# Designing a minibinder against a DUF3010 family protein

The target is a DUF3010 family protein from the Telluria group.

Target sequence: MKVCGVDISGSEARLVVVEGGADGVIVCELETKRISLKDDEINEQVRSFYQVILALVRENKIDRIAIKKRMKAGGFASGPVSFKIEGLFQMVDEADVVLIAPTTISAFEKKNGQDTPVGLNKYQLDAYRTARVALLKG

Starting binder: QRLKQRLLEILDEIERIFIRLIRYFFVPDPDGDPDDPDNPDGRPGNPNNPAERAAQRRSAGLSPETKRLLFRSFNATARLKDAVAAQ

Backbone model:
């Protein structure tokens, strides 16, 4: 089972692909680690963003997409473009798409410990934490 | 059985070509660490990013009709590959 963790920040989706191994979570090789939607008012850019997601899903044989859930309201709310990007990931029907609350991640890590794989870019760490929870909780 | 496996191999090759084309036209190079001191202008979303501008020039070289055909061809190849595998 391969899980793609997705961390959406501003107009950018940050990605990690993980799978289970004998000794825990394996971070898979991934050519495209982040994708930006530069102008969400240009239909062709919205379409190409979606097609890049599909290409990534096919190339990496992703079974599940796990998206870190974000606040919609209040002082820490994410911007509207980020939720358009979330919707584009949710349109994928070739993989099981789930939203993972940050409190779910924190509770899991309190019980099972934290893990920081060697070789991940710093901007991928939250995507990794999300993917790990989605892979190990089932 | 032997014909099915040969067809799947050919379709897989064609699918990989379309995936490479989609990355070439629509994904900026390089995809680096934003904390990398050797890539301060290469961050996604930076309007002065040379990789962002290069990707924009590549995709702008395709007509809207060509982009639609590329996406449709990619999706059709993926569907055909899945259909053959299911037989």
């Amino acid at each position: 089972m391969k899980v793609c963790g997705v961390d959406i920040s501003g107009s950018e989706a940050r990605l990690v692909v993980v799978e289970g191994g004998a000794d825990g979570v394996i971070v898979c090789e991934l050519e495209t680690k982040r994708i930006s939607l530069k102008d969400d008012e240009i239909n062709e850019q919205v379409r190409s963003f979606y097609q890049v997601i599909l290409a990534l899903v096919r190339e990496n044989k992703i079974d599940r997409i796990a998206i870190k859930k974000r606040m919609k309201a209040g002082g820490f709310a994410s911007g509207p473009v980020s939720f358009k990007i979330e919707g584009l990931f949710q349109m994928v029907d070739e993989a099981d798409v789930v939203l993972i609350a940050p409190t779910t991640i924190s509770a899991f890590e309190k019980k099972n410990g934290q893990d920081t794989p060697v070789g991940l870019n710093k901007y991928q760490l939250d995507a990794y934490r999300t993917a790990r929870v989605a892979l190990l909780k089932g | 059985q032997r014909l099915k496996q040969r067809l799947l191999e050919i379709l897989d090759e064609i699918e990989r070509i379309f995936i490479r084309l989609i990355r070439y036209f629509f994904v900026p190079d390089p995809d680096g660490d934003p904390d990398d001191p050797d890539n301060p202008d290469g961050r996604p979303g930076n309007p002065n990013n040379p990789a962002e501008r290069a990707a924009q020039r590549r995709s702008a070289g395709l007509s809207p009709e060509t982009k639609r055909l590329l996406f449709r061809s990619f999706n059709a190849t993926a569907r055909l590959k899945d259909a053959v595998a299911a037989q």

Every structure and outcome here is a model's prediction, and none has been checked by experiment.

## Helix 1 and the adjoining loop

Problem: Binder F26, on helix 1, rests against target S48, while loop residue G32 has no steady contact. What does F26V/G32L do to the starting design?

Solution: Predicted binding is much weaker, and the model cannot place the binder with confidence. Valine may be too short to fill the phenylalanine's place, or the loop may need glycine's flexibility. The starting design remains the template, the best design so far, on which the next trial builds.

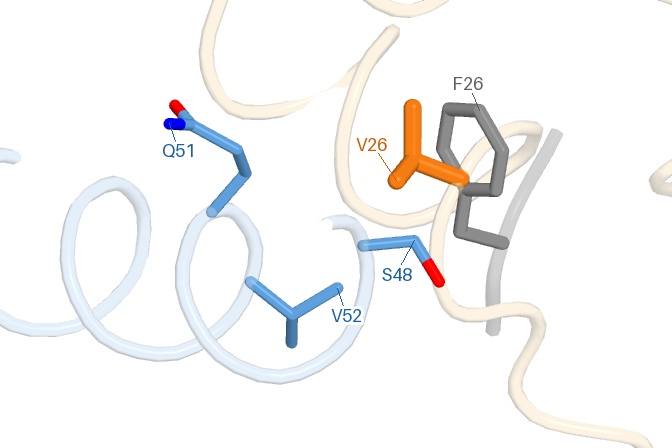
F26V, overlaid on the earlier pose, near target S48, Q51 and V52, with the old side chain gray, the new one orange and target residues blue. The close-ups each come from a single predicted structure, whose polar contacts are dashed; the description keeps to bonds found in a majority of the models.

Problem: Binder I19 lies against target A55 and E59, and loop residue N46 makes no lasting contact. How does I19T/N46Y fare?

Solution: It underperforms badly in silico, with no reliable pose. Threonine is smaller and more polar than isoleucine, so it may cover target A55 poorly, though the tyrosine could also be responsible.

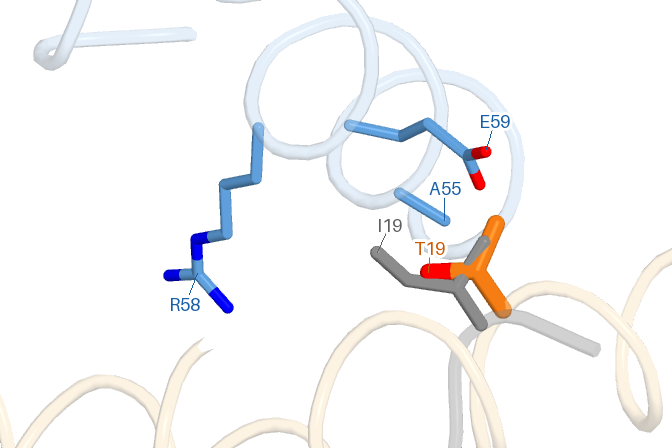
I19T beside target A55, R58 and E59.

Problem: Binder R16 sits on helix 1 without a steady partner on the target. What happens with R16Q?

Solution: Predicted binding is far weaker, and the pose becomes uncertain. The contacts do not explain this. The arginine might support the binder's own fold or its overall charge balance.

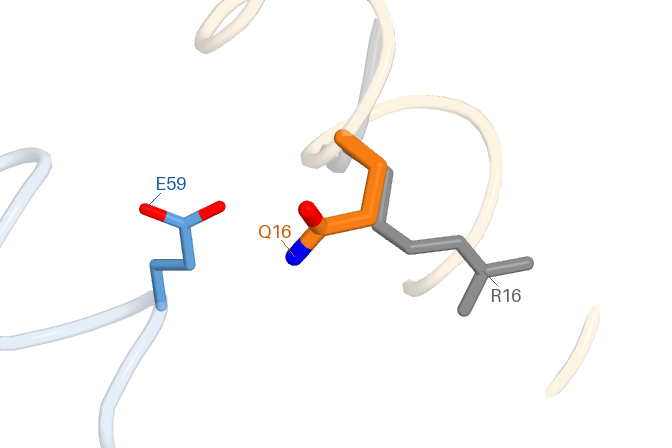
R16Q, overlaid on the earlier pose, near target E59.

Problem: Binder Q1 has no regular contact, while V27, just past helix 1, touches target V52. What comes of Q1N/V27N?

Solution: The pair outperforms the template in silico and replaces it. N27 still touches target V52, and N1 finds no partner. Binder I22 loses contact with target A55, and binder R23 loses its salt bridge to target E31, so the contacts offer no clear reason for the gain.

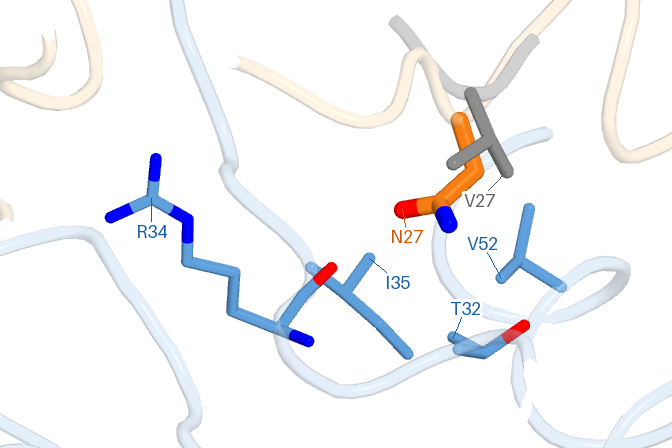
V27N among target T32, R34, I35 and V52.

## The loop and helix 2

Problem: Binder P44, in the loop, touches target E12, and binder E52, on helix 2, leans on target K38. How does P44L/E52V compare?

Solution: Predicted binding is about the same, so the template stays. L44 lies along target R34, I35 and S36, while V52 has no steady contact. The two changes may offset each other, or neither may matter much here.

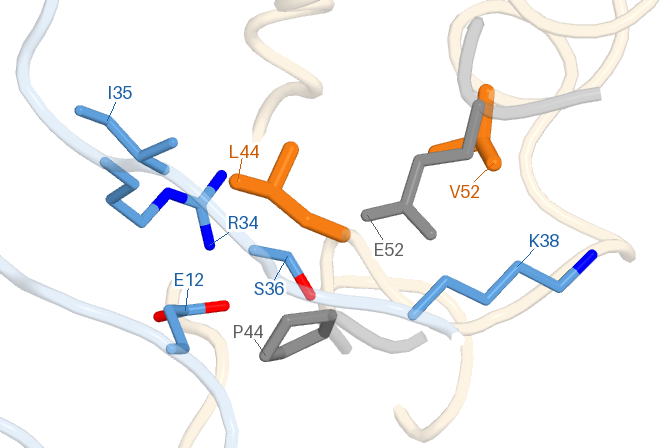
P44L/E52V with target E12, R34, I35, S36 and K38.

Problem: Binder P30 sits against target R34, and binder Q56 only grazes target K38. What is the effect of P30V/Q56E?

Solution: Predicted binding is stronger, making this the new template. V30 keeps the contact and adds a backbone hydrogen bond to target R34. Binder N27 gains a hydrogen bond to target T32, and binder P34 reaches target R14. Removing proline's constraint may let the loop settle better. E56 still only grazes K38, though its negative charge could help.

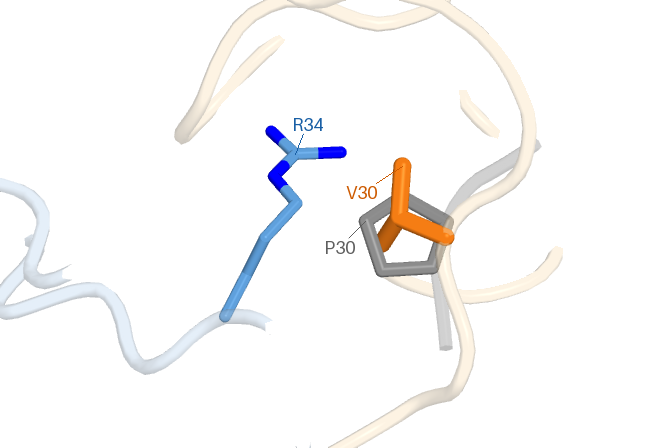
P30V next to target R34.

## Helix 3 and the loop

Problem: On helix 3, binder K67 forms a salt bridge with target E44, and binder K81 sits near the like charge of target R58. Where does K67A/K81D lead?

Solution: The variant falls far behind in silico and has no dependable pose. Alanine cannot make the salt bridge, which may outweigh any relief of repulsion. Aspartate, a poor helix former, could also do harm itself.

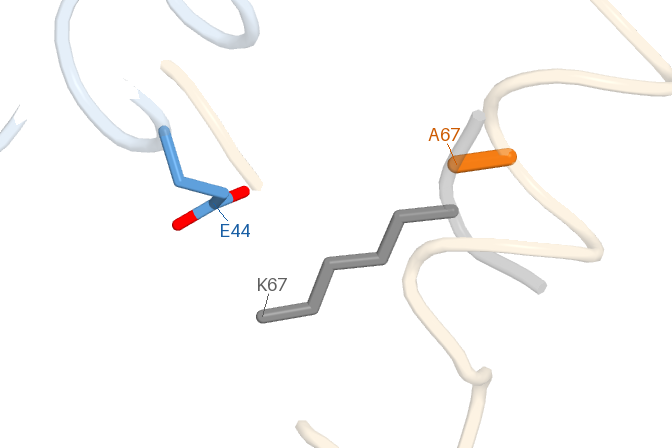
K67A, overlaid on the earlier pose, near target E44.

Problem: The backbone of binder G42, in the loop, hydrogen-bonds to target R34. What does G42A do?

Solution: It outperforms in silico and becomes the template. The same backbone bond remains and no new contact appears. Alanine allows fewer backbone shapes than glycine, so it may hold the loop closer to its bound form.

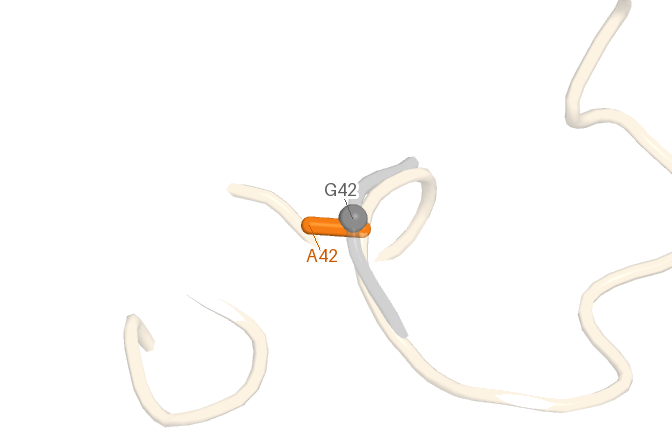
G42A, with no target residue close enough to be drawn.

Problem: Binder N27 now hydrogen-bonds to target T32 and the backbone of R34, besides touching target V52. Binder R72 has no steady contact. How does N27V/R72A perform?

Solution: Predicted binding is essentially unchanged, and the template is kept. V27 holds only the V52 contact, A72 has none, and binder V30 comes off target R34. In possible compensation, binder R23 regains its salt bridge to target E31, and the backbone of binder G32 bonds to R34.

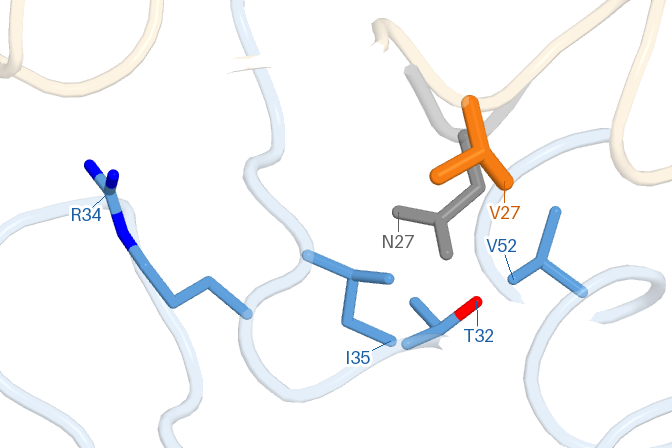
N27V among target T32, R34, I35 and V52.

Problem: Binder R43 brushes target R34, while binder F74 nestles against target L54, A55 and R58. What follows from R43S/F74Y?

Solution: Predicted binding is much weaker, with no trustworthy pose. Tyrosine's hydroxyl may fit poorly in this largely nonpolar patch, since burying it without a partner is costly. A role for R43S cannot be excluded.

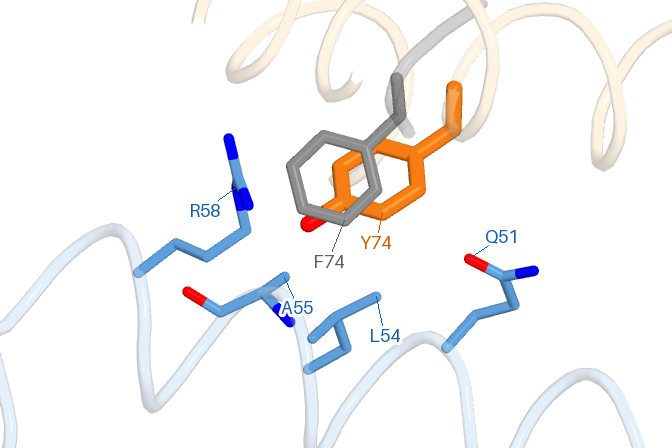
F74Y against target Q51, L54, A55 and R58.

Problem: Binder N27 contacts target T32, R34 and V52, and the backbone of binder A42 bonds to R34. What about N27F/A42G?

Solution: This pair underperforms by a wide margin in silico. The pose shifts, placing F27 on target R34, I35 and S36, while G42 merely skims target Y123. Binder R20 and R23 form salt bridges to target E31, but binder E15 loses target R58 and binder I19 loses target A55. The bulky ring may displace helix 1, and A42G also undoes an earlier gain.

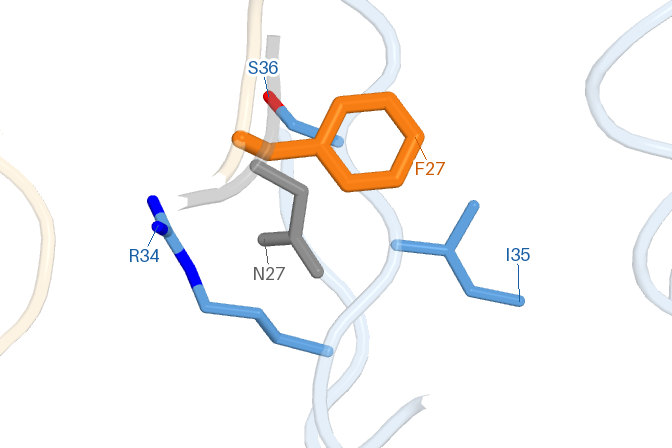
N27F near target R34, I35 and S36, with the old binder overlaid on the new pose.

Problem: Binder N27 has those same contacts, and binder F71 covers target S48 and Q51. How does N27H/F71A turn out?

Solution: Predicted binding is far weaker. H27 keeps the bond to the backbone of target R34 and touches target T32 and I35, but leaves V52. A71 reaches only Q51. Losing the aromatic cover on helix 3 is a plausible cause, although the larger residue at 27 may contribute.

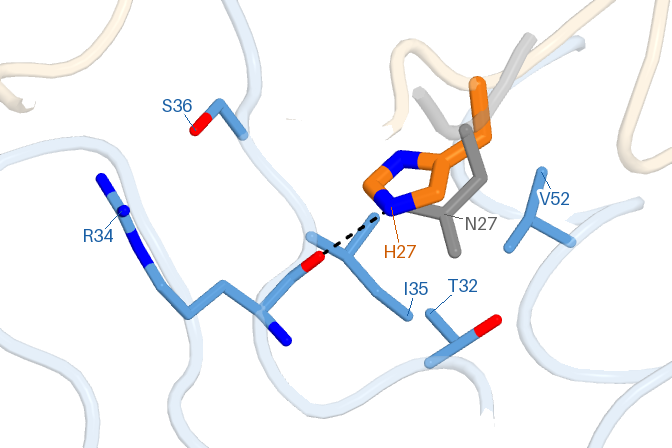
N27H among target T32, R34, I35, S36 and V52.

Problem: Binder D33 lightly touches target K122 and Y123, and binder K81 remains near target R58. What does D33Q/K81E bring?

Solution: It underperforms heavily in silico, even though E81 forms a salt bridge with R58. Q33 has no steady contact, binder N27 and V30 lose contacts with target R34, and binder P34 leaves target R14. D33 may help shape the loop, in which case the new charge pair fails to make up for the disruption.

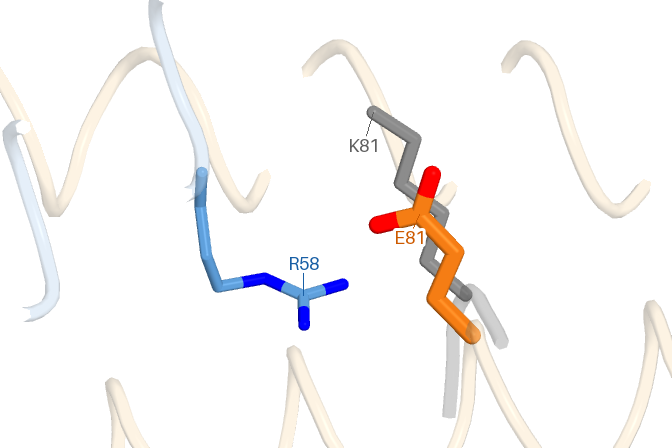
K81E beside target R58.

## The loop around target R34

Problem: Binder V30 rests on target R34, and binder P44 on target E12. What is the result of V30F/P44L?

Solution: Predicted binding is weaker. F30 makes a backbone hydrogen bond to R34 without packing against it, and L44 meets target R34 and S36 instead of E12. Binder R43 also ends up near target R14, where the like charges may repel.

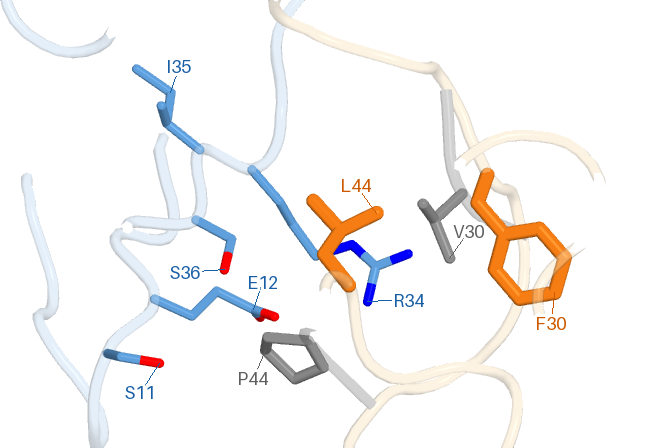
V30F/P44L with target S11, E12, R34, I35 and S36.

Problem: Binder V30 and A42 both meet target R34, the latter through its backbone. How does V30D/A42K compare?

Solution: The variant is much weaker in predicted binding. D30 gains a salt bridge to R34 and a hydrogen bond to target Y123, but K42 has no steady contact. Binder N27 loses its hydrogen bonds, and binder P34 slips off target R14. The loop's overall fit seems to count for more than an added charge pair.

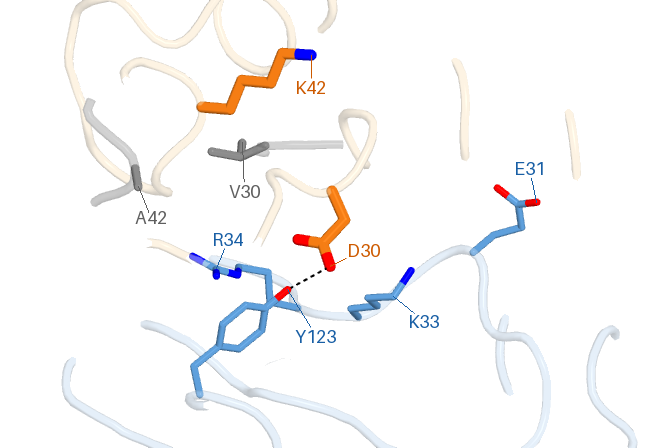
V30D/A42K with target E31, K33, R34 and Y123.

Problem: Binder P44 touches target E12. What does P44L do alone?

Solution: It underperforms in silico. L44 touches target E12, R34, I35 and S36, yet binder V30 loses its hold on R34. Proline's rigidity may serve this loop better than leucine's reach. The earlier neutral result came with E52V and a different template, either of which could explain the difference.

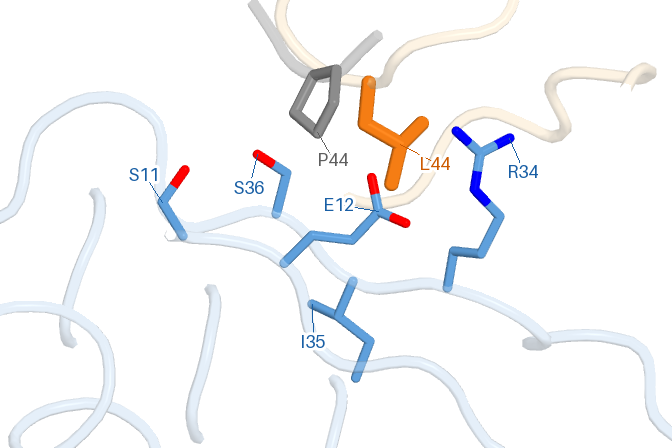
P44L with target S11, E12, R34, I35 and S36.

## Position 27 and helices 2 and 3

Problem: Binder N27 bonds to target T32 and R34 and touches target V52, while binder A55, on helix 2, has no steady contact. What does N27V/A55Q do?

Solution: Predicted binding is stronger, and both mutations enter the template. V27 keeps only the V52 contact and binder V30 comes off R34, but Q55 hydrogen-bonds to target K38. N27V brought no gain when paired with R72A, so the longer, polar glutamine is the likelier contributor, though it is not tested alone.

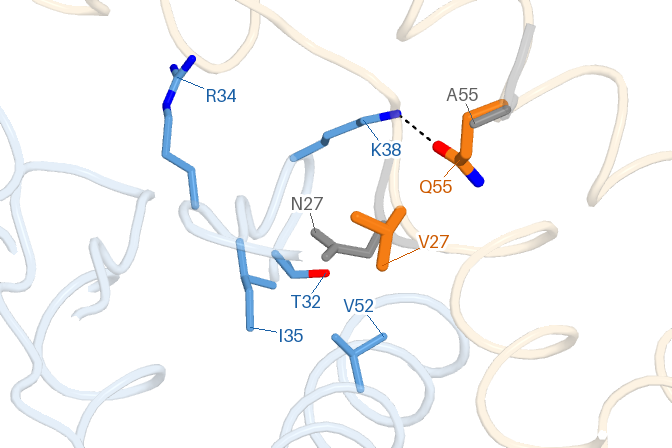
N27V/A55Q with target T32, R34, I35, K38 and V52.

Problem: Binder V27 sits on target V52, and binder A78 on target R58. How does V27F/A78K fare?

Solution: It falls well short of the template in silico. F27 touches target T32, V52 and L56, and K78 still lies against R58. Binder E15 loses its salt bridge to R58, binder I19 leaves target A55, and binder I22 leaves V52. As in the earlier trial with F27, the ring may push helix 1 out of place. Lysine also brings a like charge to R58.

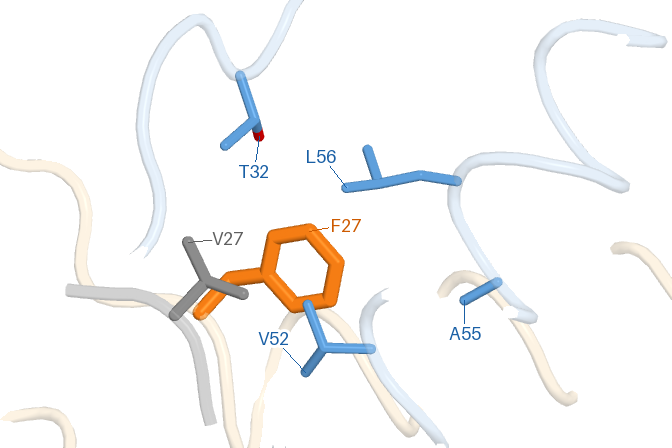
V27F among target T32, V52, A55 and L56.

## The whole interface

The best design is the template produced by N27V/A55Q. It differs from the start by Q1N/P30V/G42A/A55Q/Q56E, with position 27 back to valine. Its modelled interface is confident, and its predicted binding is much stronger than that of the starting design.

Final binder: NRLKQRLLEILDEIERIFIRLIRYFFVPDVDGDPDDPDNPDARPGNPNNPAERAQERRSAGLSPETKRLLFRSFNATARLKDAVAAQ

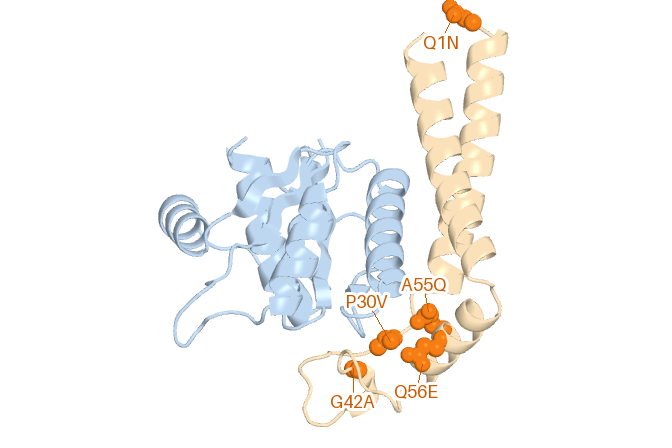
The final complex, with the target pale blue, the binder pale orange and side chains that differ from the start as orange spheres.

The predictions favor hydrophobic cover over the target helix running from S48 to E59, supplied by binder I19, I22, F26, F71, F74 and A78. Charged and polar partners surround it. Binder E15 and D82 pair with target R58, R23 with target E59, K67 with target E44, and N75 with target Q51. On binder helix 2, Q55 and E56 offer target K38 a hydrogen bond and a salt bridge.

In the binder loop, the predictions favor compact residues that probably preserve its shape: valine or asparagine at 27, alanine at 42 and proline at 44. The backbone of A42 bonds to target R34, binder P34 rests on target R14, R34 and Y123, and binder D35 pairs with R14.

The models argue against rings at binder position 27 and against shrinking the hydrophobic residues or making them more polar, although that evidence comes from paired mutations. They also favor keeping binder R16 despite its lack of steady contact, and avoiding new salt bridges that come at the expense of the loop's existing fit.